Mutating a minibinder against a Triticum GRF-type domain-containing protein

The target is a GRF-type domain-containing protein from Triticum.

Target sequence: MASASSSSSHRSPRSMAFSGQSPVPYREPPMAYSPEKVCHCKVKAPRWISWSIANPGRRYYNCSQSLGYDCGYFKWHDDPLDKFVSTLLGDLRDVVNRLKTEVRKLKTEKS

Starting binder sequence: QNALAIFLREFSRELKLLLKKIREADLSPEAFRRISSLYREIGKIFERLLKNSGLSPEEAEEAAEAFTEIRESYREYRSDFEEAAAQ

All structures and outcomes here are predicted by a model, and none has been checked at the bench.

The first variant puts E10Y, F11W, L18V and L49W into the binder, and the model finds it far less likely to bind than the starting design, which remains the reference. In the binder's first helix, Tyr10 loses the salt bridge to target Arg27, Trp11 misses target Pro23 and Trp51, and the shorter Val18 no longer reaches target Lys100 or Val103. Trp49, in the second helix, adds target Leu89, apparently too little to compensate.

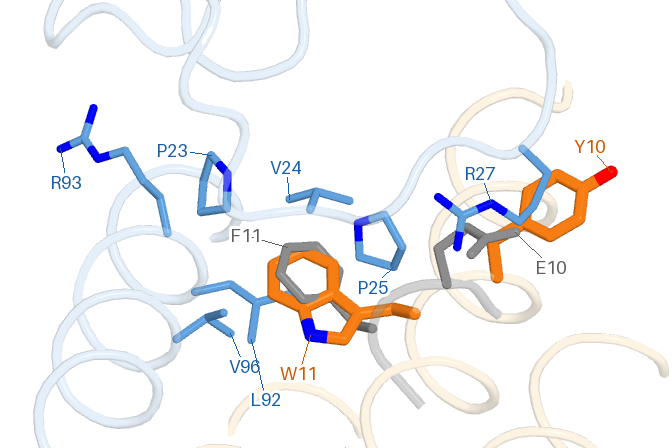
F11W and E10Y, with old side chains gray, new ones orange and target residues blue, including Val24, Arg27 and Leu92. Throughout, dashed lines are the polar contacts of just the one model drawn; the discussion ignores those that don't recur across predictions.

R9L with E10D makes binding more likely, by the model. Leu9 has no steady target contact, and Asp10 rests against target Arg27 without the glutamate's salt bridge, so the local contacts don't explain the gain. Removing a positive charge near Arg27 may help. This variant becomes the reference.

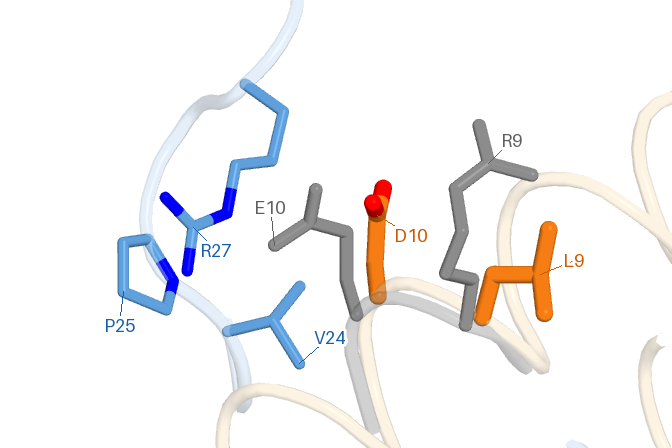
E10D and R9L beside target Val24, Pro25 and Arg27.

Adding K21R and D26N leaves the predicted chance of binding about the same. Arg21 keeps the lysine's charge and its contact with target Val103, while binder loop position 26 has no lasting contact either way. Neither mutation is kept.

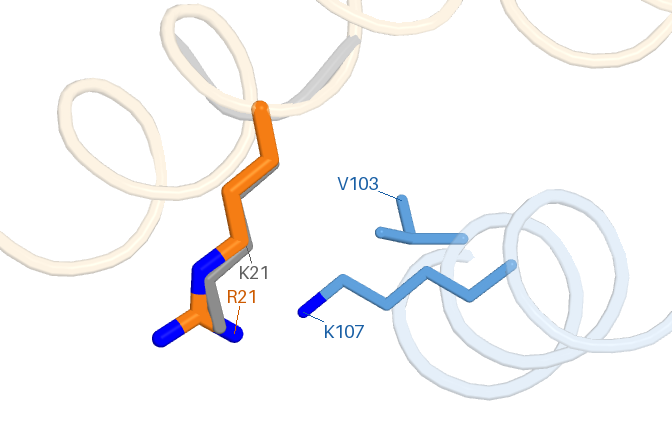
K21R with target Val103 and Lys107.

With Y39L and I45W, the design is much less likely to bind, according to the model. In the reference, binder Tyr39 lies against target Leu99, and binder Ile45 against target Leu88, Asp91 and Leu92. The variant cannot be placed reliably, so its contacts are unknown. Tryptophan may be too bulky here, but the lost tyrosine could also matter.

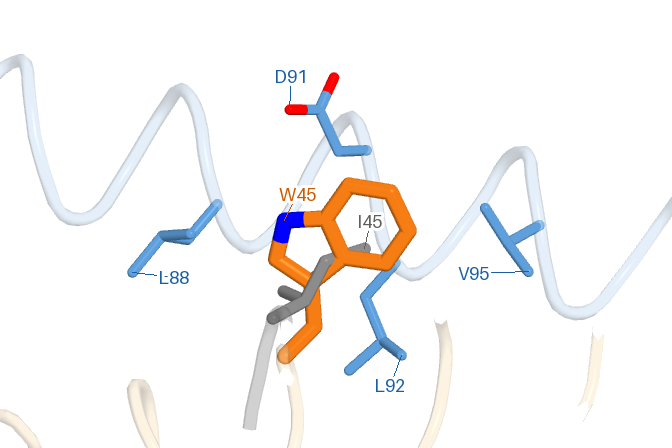
I45W among target Leu88, Asp91, Leu92 and Val95.

L27E plus Y39F lowers the modelled likelihood of binding. Glu27, in the binder's loop, still meets target Leu106, and Phe39 still meets target Leu99. A carboxylate is a poor partner for leucine, which could explain the drop, though its effect cannot be separated from removing the tyrosine hydroxyl.

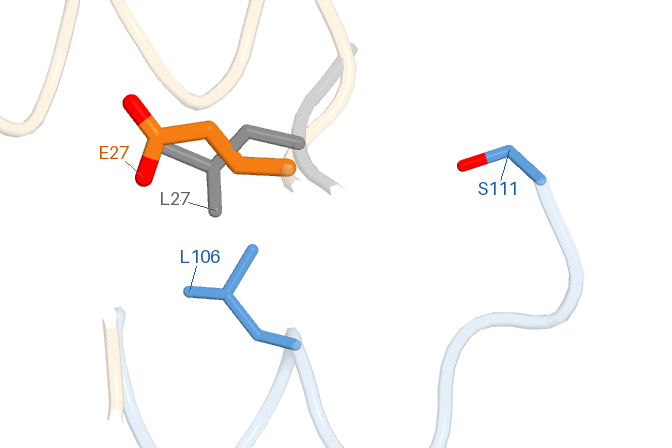
L27E near target Leu106 and Ser111.

Next come A3P, R13D, D26P and R48A, which together are predicted to make binding more likely. Binder Arg13 sits close to the like-charged target Arg27, and Asp13 turns that into a salt bridge, the most plausible source of the gain. Pro3 settles against target Arg59, Pro26 grazes target Leu106, and Ala48 keeps target Leu88 while releasing Phe84. None is tested alone, and all four enter the new reference.

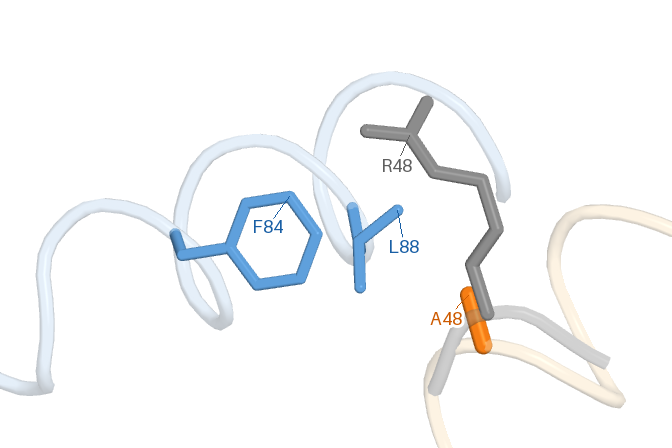
R48A with target Phe84 and Leu88.

The model rates a variant with L15M and L18E as less likely to bind. Met15 makes firmer contact with target Leu99, but Glu18 loses target Val103 while staying against Leu99 and Lys100. Despite the lysine, this stretch of target helix is largely hydrophobic and probably suits leucine better.

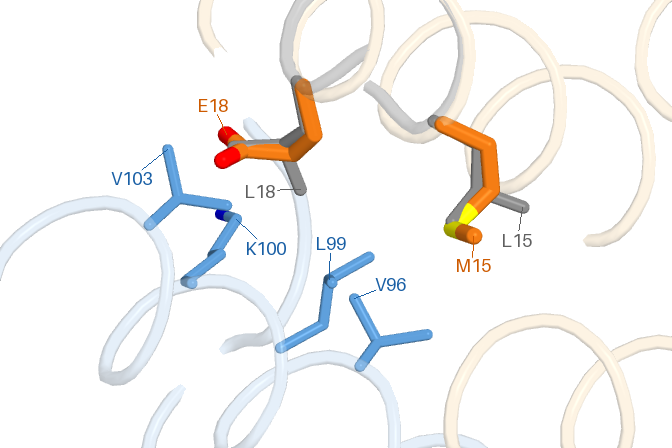
L18E and L15M facing target Val96, Leu99, Lys100 and Val103.

Combining L9Q, F11V, E14D and L18K makes predicted binding far less likely. Binder Phe11 spans target Pro23, Val24, Trp51, Leu92 and Val96, and valine retains only Val24, probably leaving that hydrophobic pocket underfilled. Lys18 keeps the leucine's neighbours but brings positive charge toward target Lys100. A hydrogen bond from Gln9 to target Arg27 and a contact from Asp14 to target Pro25 do not rescue the variant.

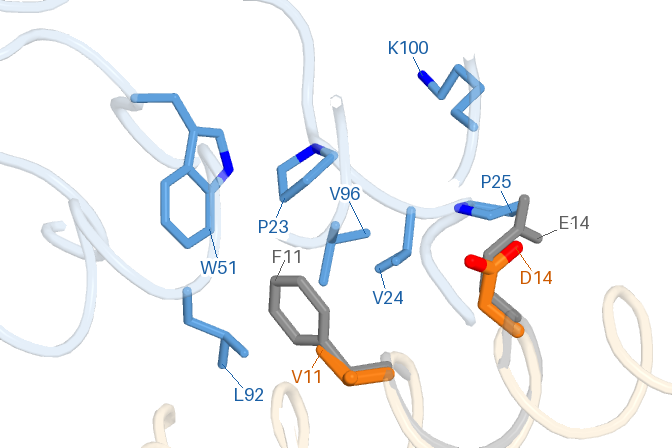
F11V and E14D with target Pro23, Val24, Pro25, Trp51 and Leu92.

L9M, F11Y, L15Y and S53D give a design the model considers much less likely to bind. Tyr11 loses target Pro23 and Trp51, suggesting that the pocket accommodates an added hydroxyl poorly. Met9 stays on target Arg27, Tyr15 leans on target Leu99, and Asp53 gives up a faint contact with target Val85.

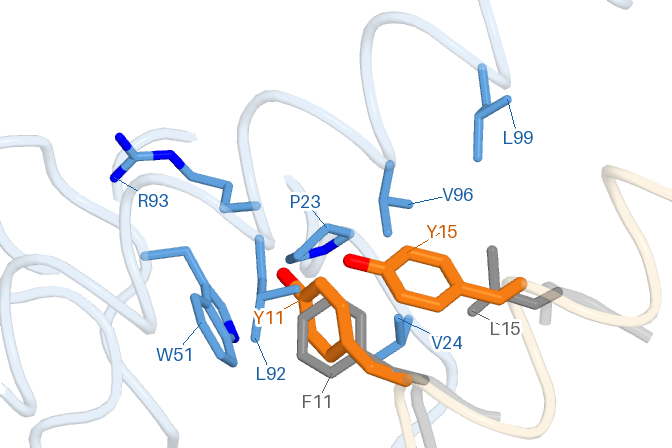
F11Y and L15Y with target Pro23, Trp51, Val96 and Leu99.

For D10R with E14Y, the computed chance of binding falls sharply. In the current reference, binder Asp10 forms a salt bridge with target Arg27 and hydrogen-bonds to its backbone. Arg10 replaces these with a like-charge pairing, and binder Asp13 loses its bridge too. Tyr14 adds contacts with target Val96 and Lys100, so the charge reversal is the likelier culprit.

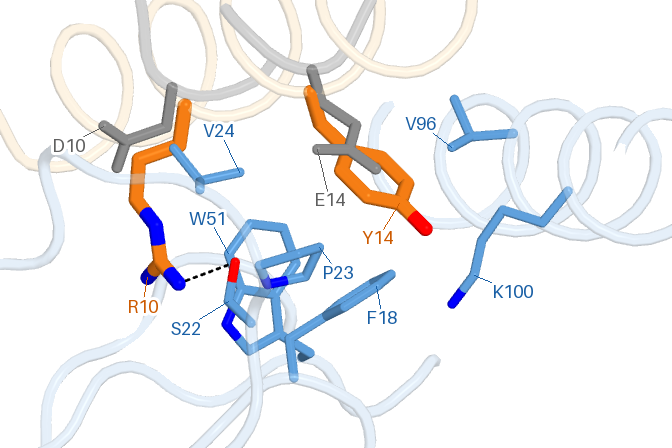
D10R and E14Y with target Val24, Trp51, Val96 and Lys100.

A variant carrying E14W, L38W, I45D and N52Q is far less likely to bind in the model. Asp45 abandons the isoleucine's contacts with target Leu88, Asp91 and Leu92, as might be expected of an acid facing leucines and another acid. Trp38 loses target Val95 and Arg98, Trp14 spreads onto target Leu99 and Lys100, and Gln52 only brushes target Phe84. The whole binder shifts, making blame hard to assign.

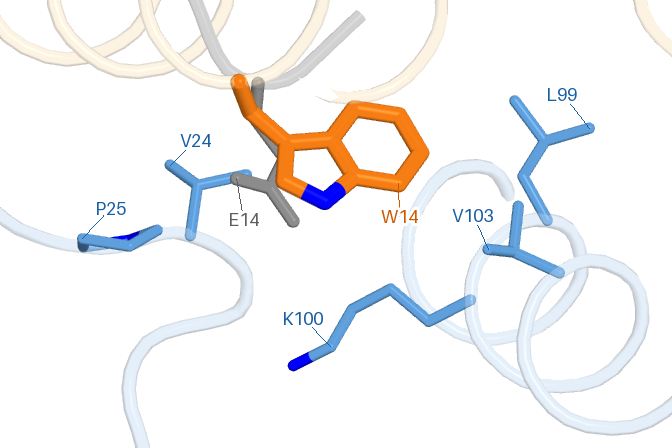
E14W with target Val24, Pro25, Leu99 and Lys100.

L4E, D13L, A31G and E41D reduce the predicted likelihood of binding. Leu13 still touches target Arg27 but cannot form a salt bridge. Glu4 loses target Leu89, Gly31 loses a light touch on target Leu106, and Asp41 hardly reaches target Val95. Several small losses may be adding up.

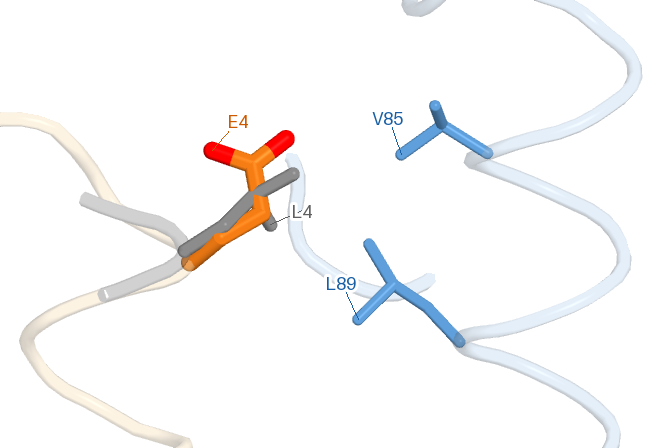
L4E near target Val85 and Leu89.

With E14S and S53A, binding is about as likely as before, by the model, and the reference stays. Ser14 maintains the contact with target Val24, and Ala53 skims target Val85 as serine does. Position 14 seems not to need a long acidic side chain.

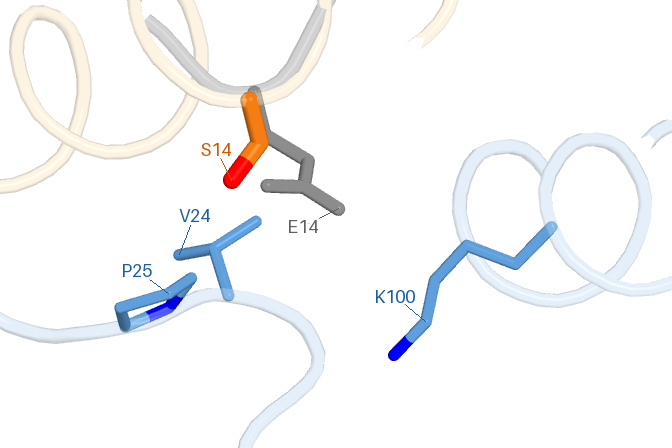
E14S beside target Val24, Pro25 and Lys100.

F7L and A25L raise the modelled chance of binding. Leu7 keeps target Trp51 and trades Ile49 and Gly57 for Tyr26. In the binder's loop, Leu25 reaches target Lys107 as well as Leu106, extending coverage along the target helix. Either mutation could be responsible, and both join the reference.

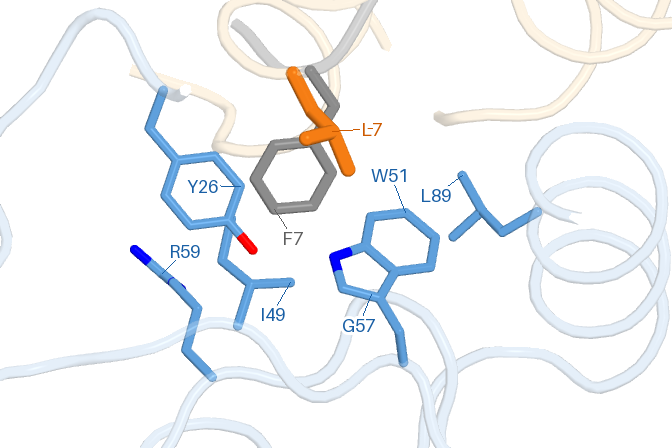
F7L among target Tyr26, Ile49, Trp51 and Gly57.

The pair F11Q and K21Q leaves the design much less likely to bind, the model predicts. Gln21 replaces a like-charge encounter with target Lys107 by a hydrogen bond, which looks favorable. However, Gln11 loses target Pro23, Val24 and Val96, and a polar amide in that pocket probably costs far more.

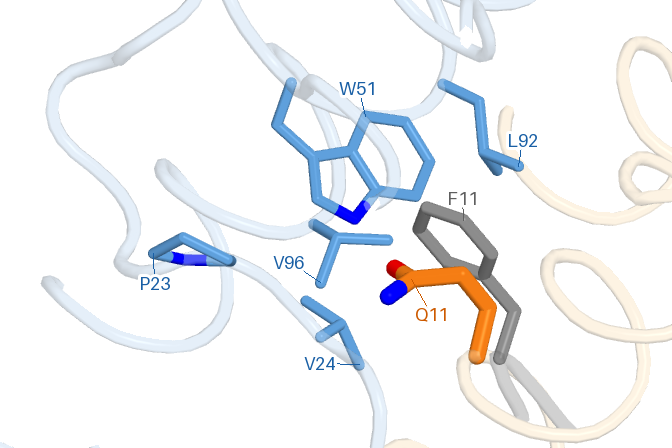
F11Q with target Pro23, Val24, Trp51, Leu92 and Val96.

F11I with L18R brings a large drop in the predicted likelihood of binding. Ile11 holds only target Val24 and Leu92, suggesting that hydrophobicity without the ring's shape is insufficient. Arg18 also sets a positive charge beside target Lys100, so both mutations may hurt.

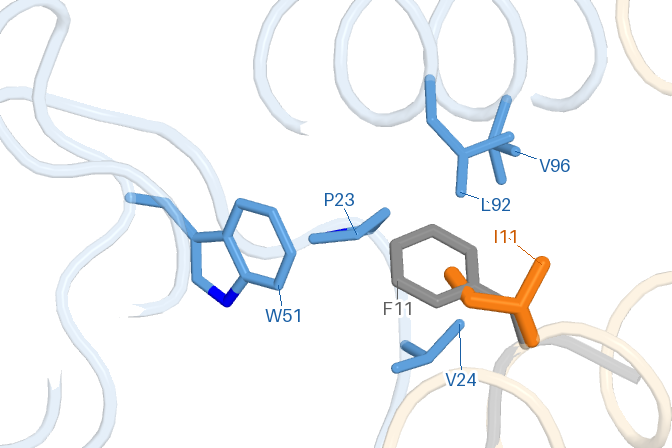
F11I with target Pro23, Val24, Trp51, Leu92 and Val96.

P3Q, L15I, K21I and I42Y make no real difference to how likely the model considers binding. Gln3 and Ile15 keep their predecessors' contacts. Ile21 lies against target Val103 and Lys107 without the repulsion, and Tyr42 adds target Leu92 to Val95 and Val96. Meanwhile, binder Ile6 and Leu9 slip off target Arg27, perhaps cancelling those gains. The reference is unchanged.

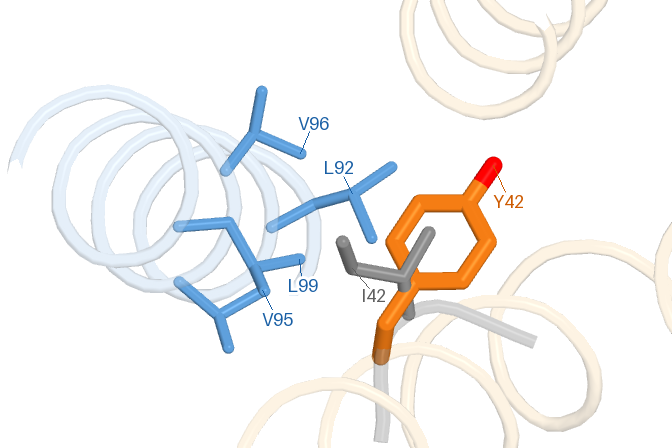
I42Y against target Leu92, Val95, Val96 and Leu99.

Binding is predicted to be less likely with L9Q and Y39F. Binder Leu9 now lies against target Arg27 and makes a backbone hydrogen bond to it, whereas Gln9 has no stable contact. Phe39 retains target Leu99. Losing Arg27 is a reasonable explanation, but both variants containing Y39F fare worse, so the hydroxyl may matter in a way the contacts don't show.

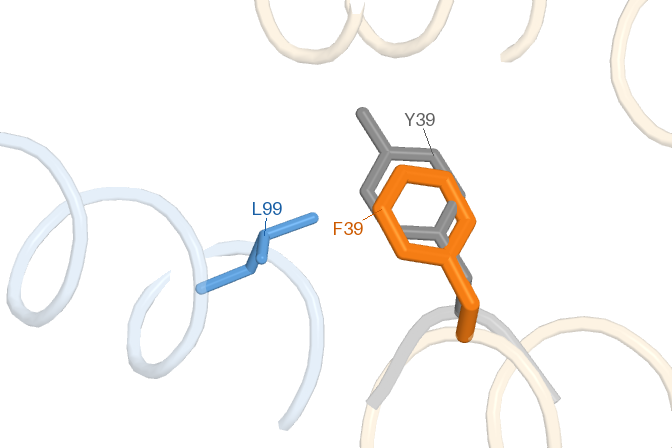
Y39F next to target Leu99.

The variant with F11L and R34H is less likely to bind, by the model. Leu11 keeps target Val24, Leu92 and Val96 but misses Pro23 and Trp51, and His34 touches target Glu102 without the arginine's salt bridge. The drop is milder than in other variants replacing Phe11, so leucine may be a partial substitute, although the accompanying mutations differ.

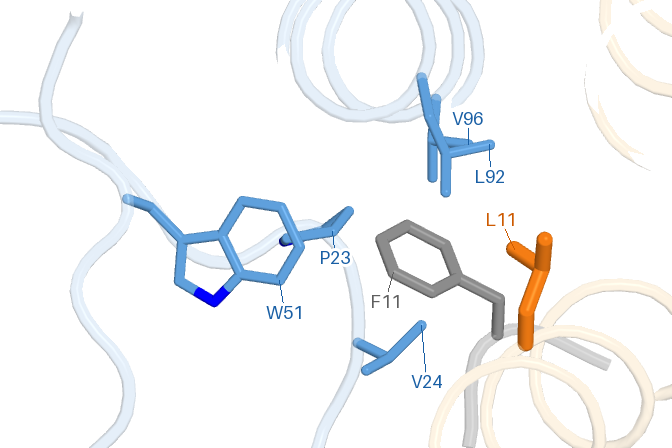
F11L with target Pro23, Val24, Trp51, Leu92 and Val96.

The best design overall carries A3P, F7L, R9L, E10D, R13D, A25L, D26P and R48A. The model is confident about its interface and finds it far more likely to bind than the starting design.

Final binder sequence: QNPLAILLLDFSDELKLLLKKIRELPLSPEAFRRISSLYREIGKIFEALLKNSGLSPEEAEEAAEAFTEIRESYREYRSDFEEAAAQ

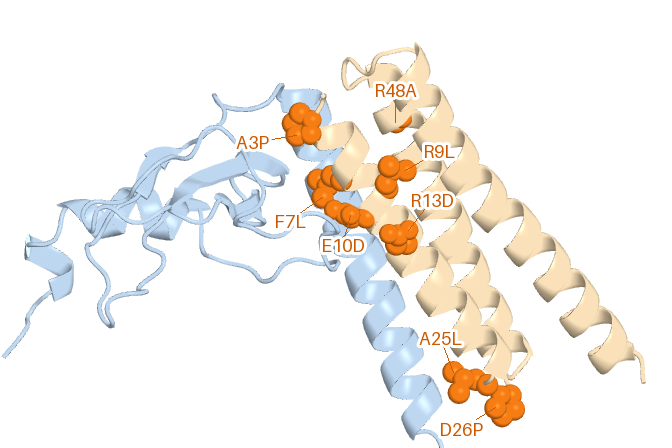
The final complex, with the target pale blue, the binder pale orange and side chains that differ from the start as orange spheres.

For this target, the predictions favor phenylalanine at binder position 11, where it links target Pro23, Val24 and Trp51 with Leu92 and Val96. Every variant replacing it does worse, whether the substitute is larger, smaller or more polar, though none changes it alone. Around target Arg27, they favor aspartates at binder positions 10 and 13, leucine at 9, and no positive charge.

Along the target helix from Leu88 to Leu106, the favored binder surface is mostly hydrophobic: Leu18, Leu25 and Leu27, followed by Leu38, Tyr39, Ile42 and Ile45. Binder Arg34 and Glu41 flank it with salt bridges to target Glu102 and Arg98. There seems to be some freedom, with leucine accepted at binder position 7, serine at 14, arginine or isoleucine at 21, and tyrosine at 42.

Bearing in mind that the mutations come in groups, the predictions argue against charged residues at binder positions 18, 27 and 45, tryptophan at 38 or 45, and replacing Tyr39. Above all, they favor keeping the Phe11 pocket filled and target Arg27 paired with acids over gaining extra contacts elsewhere.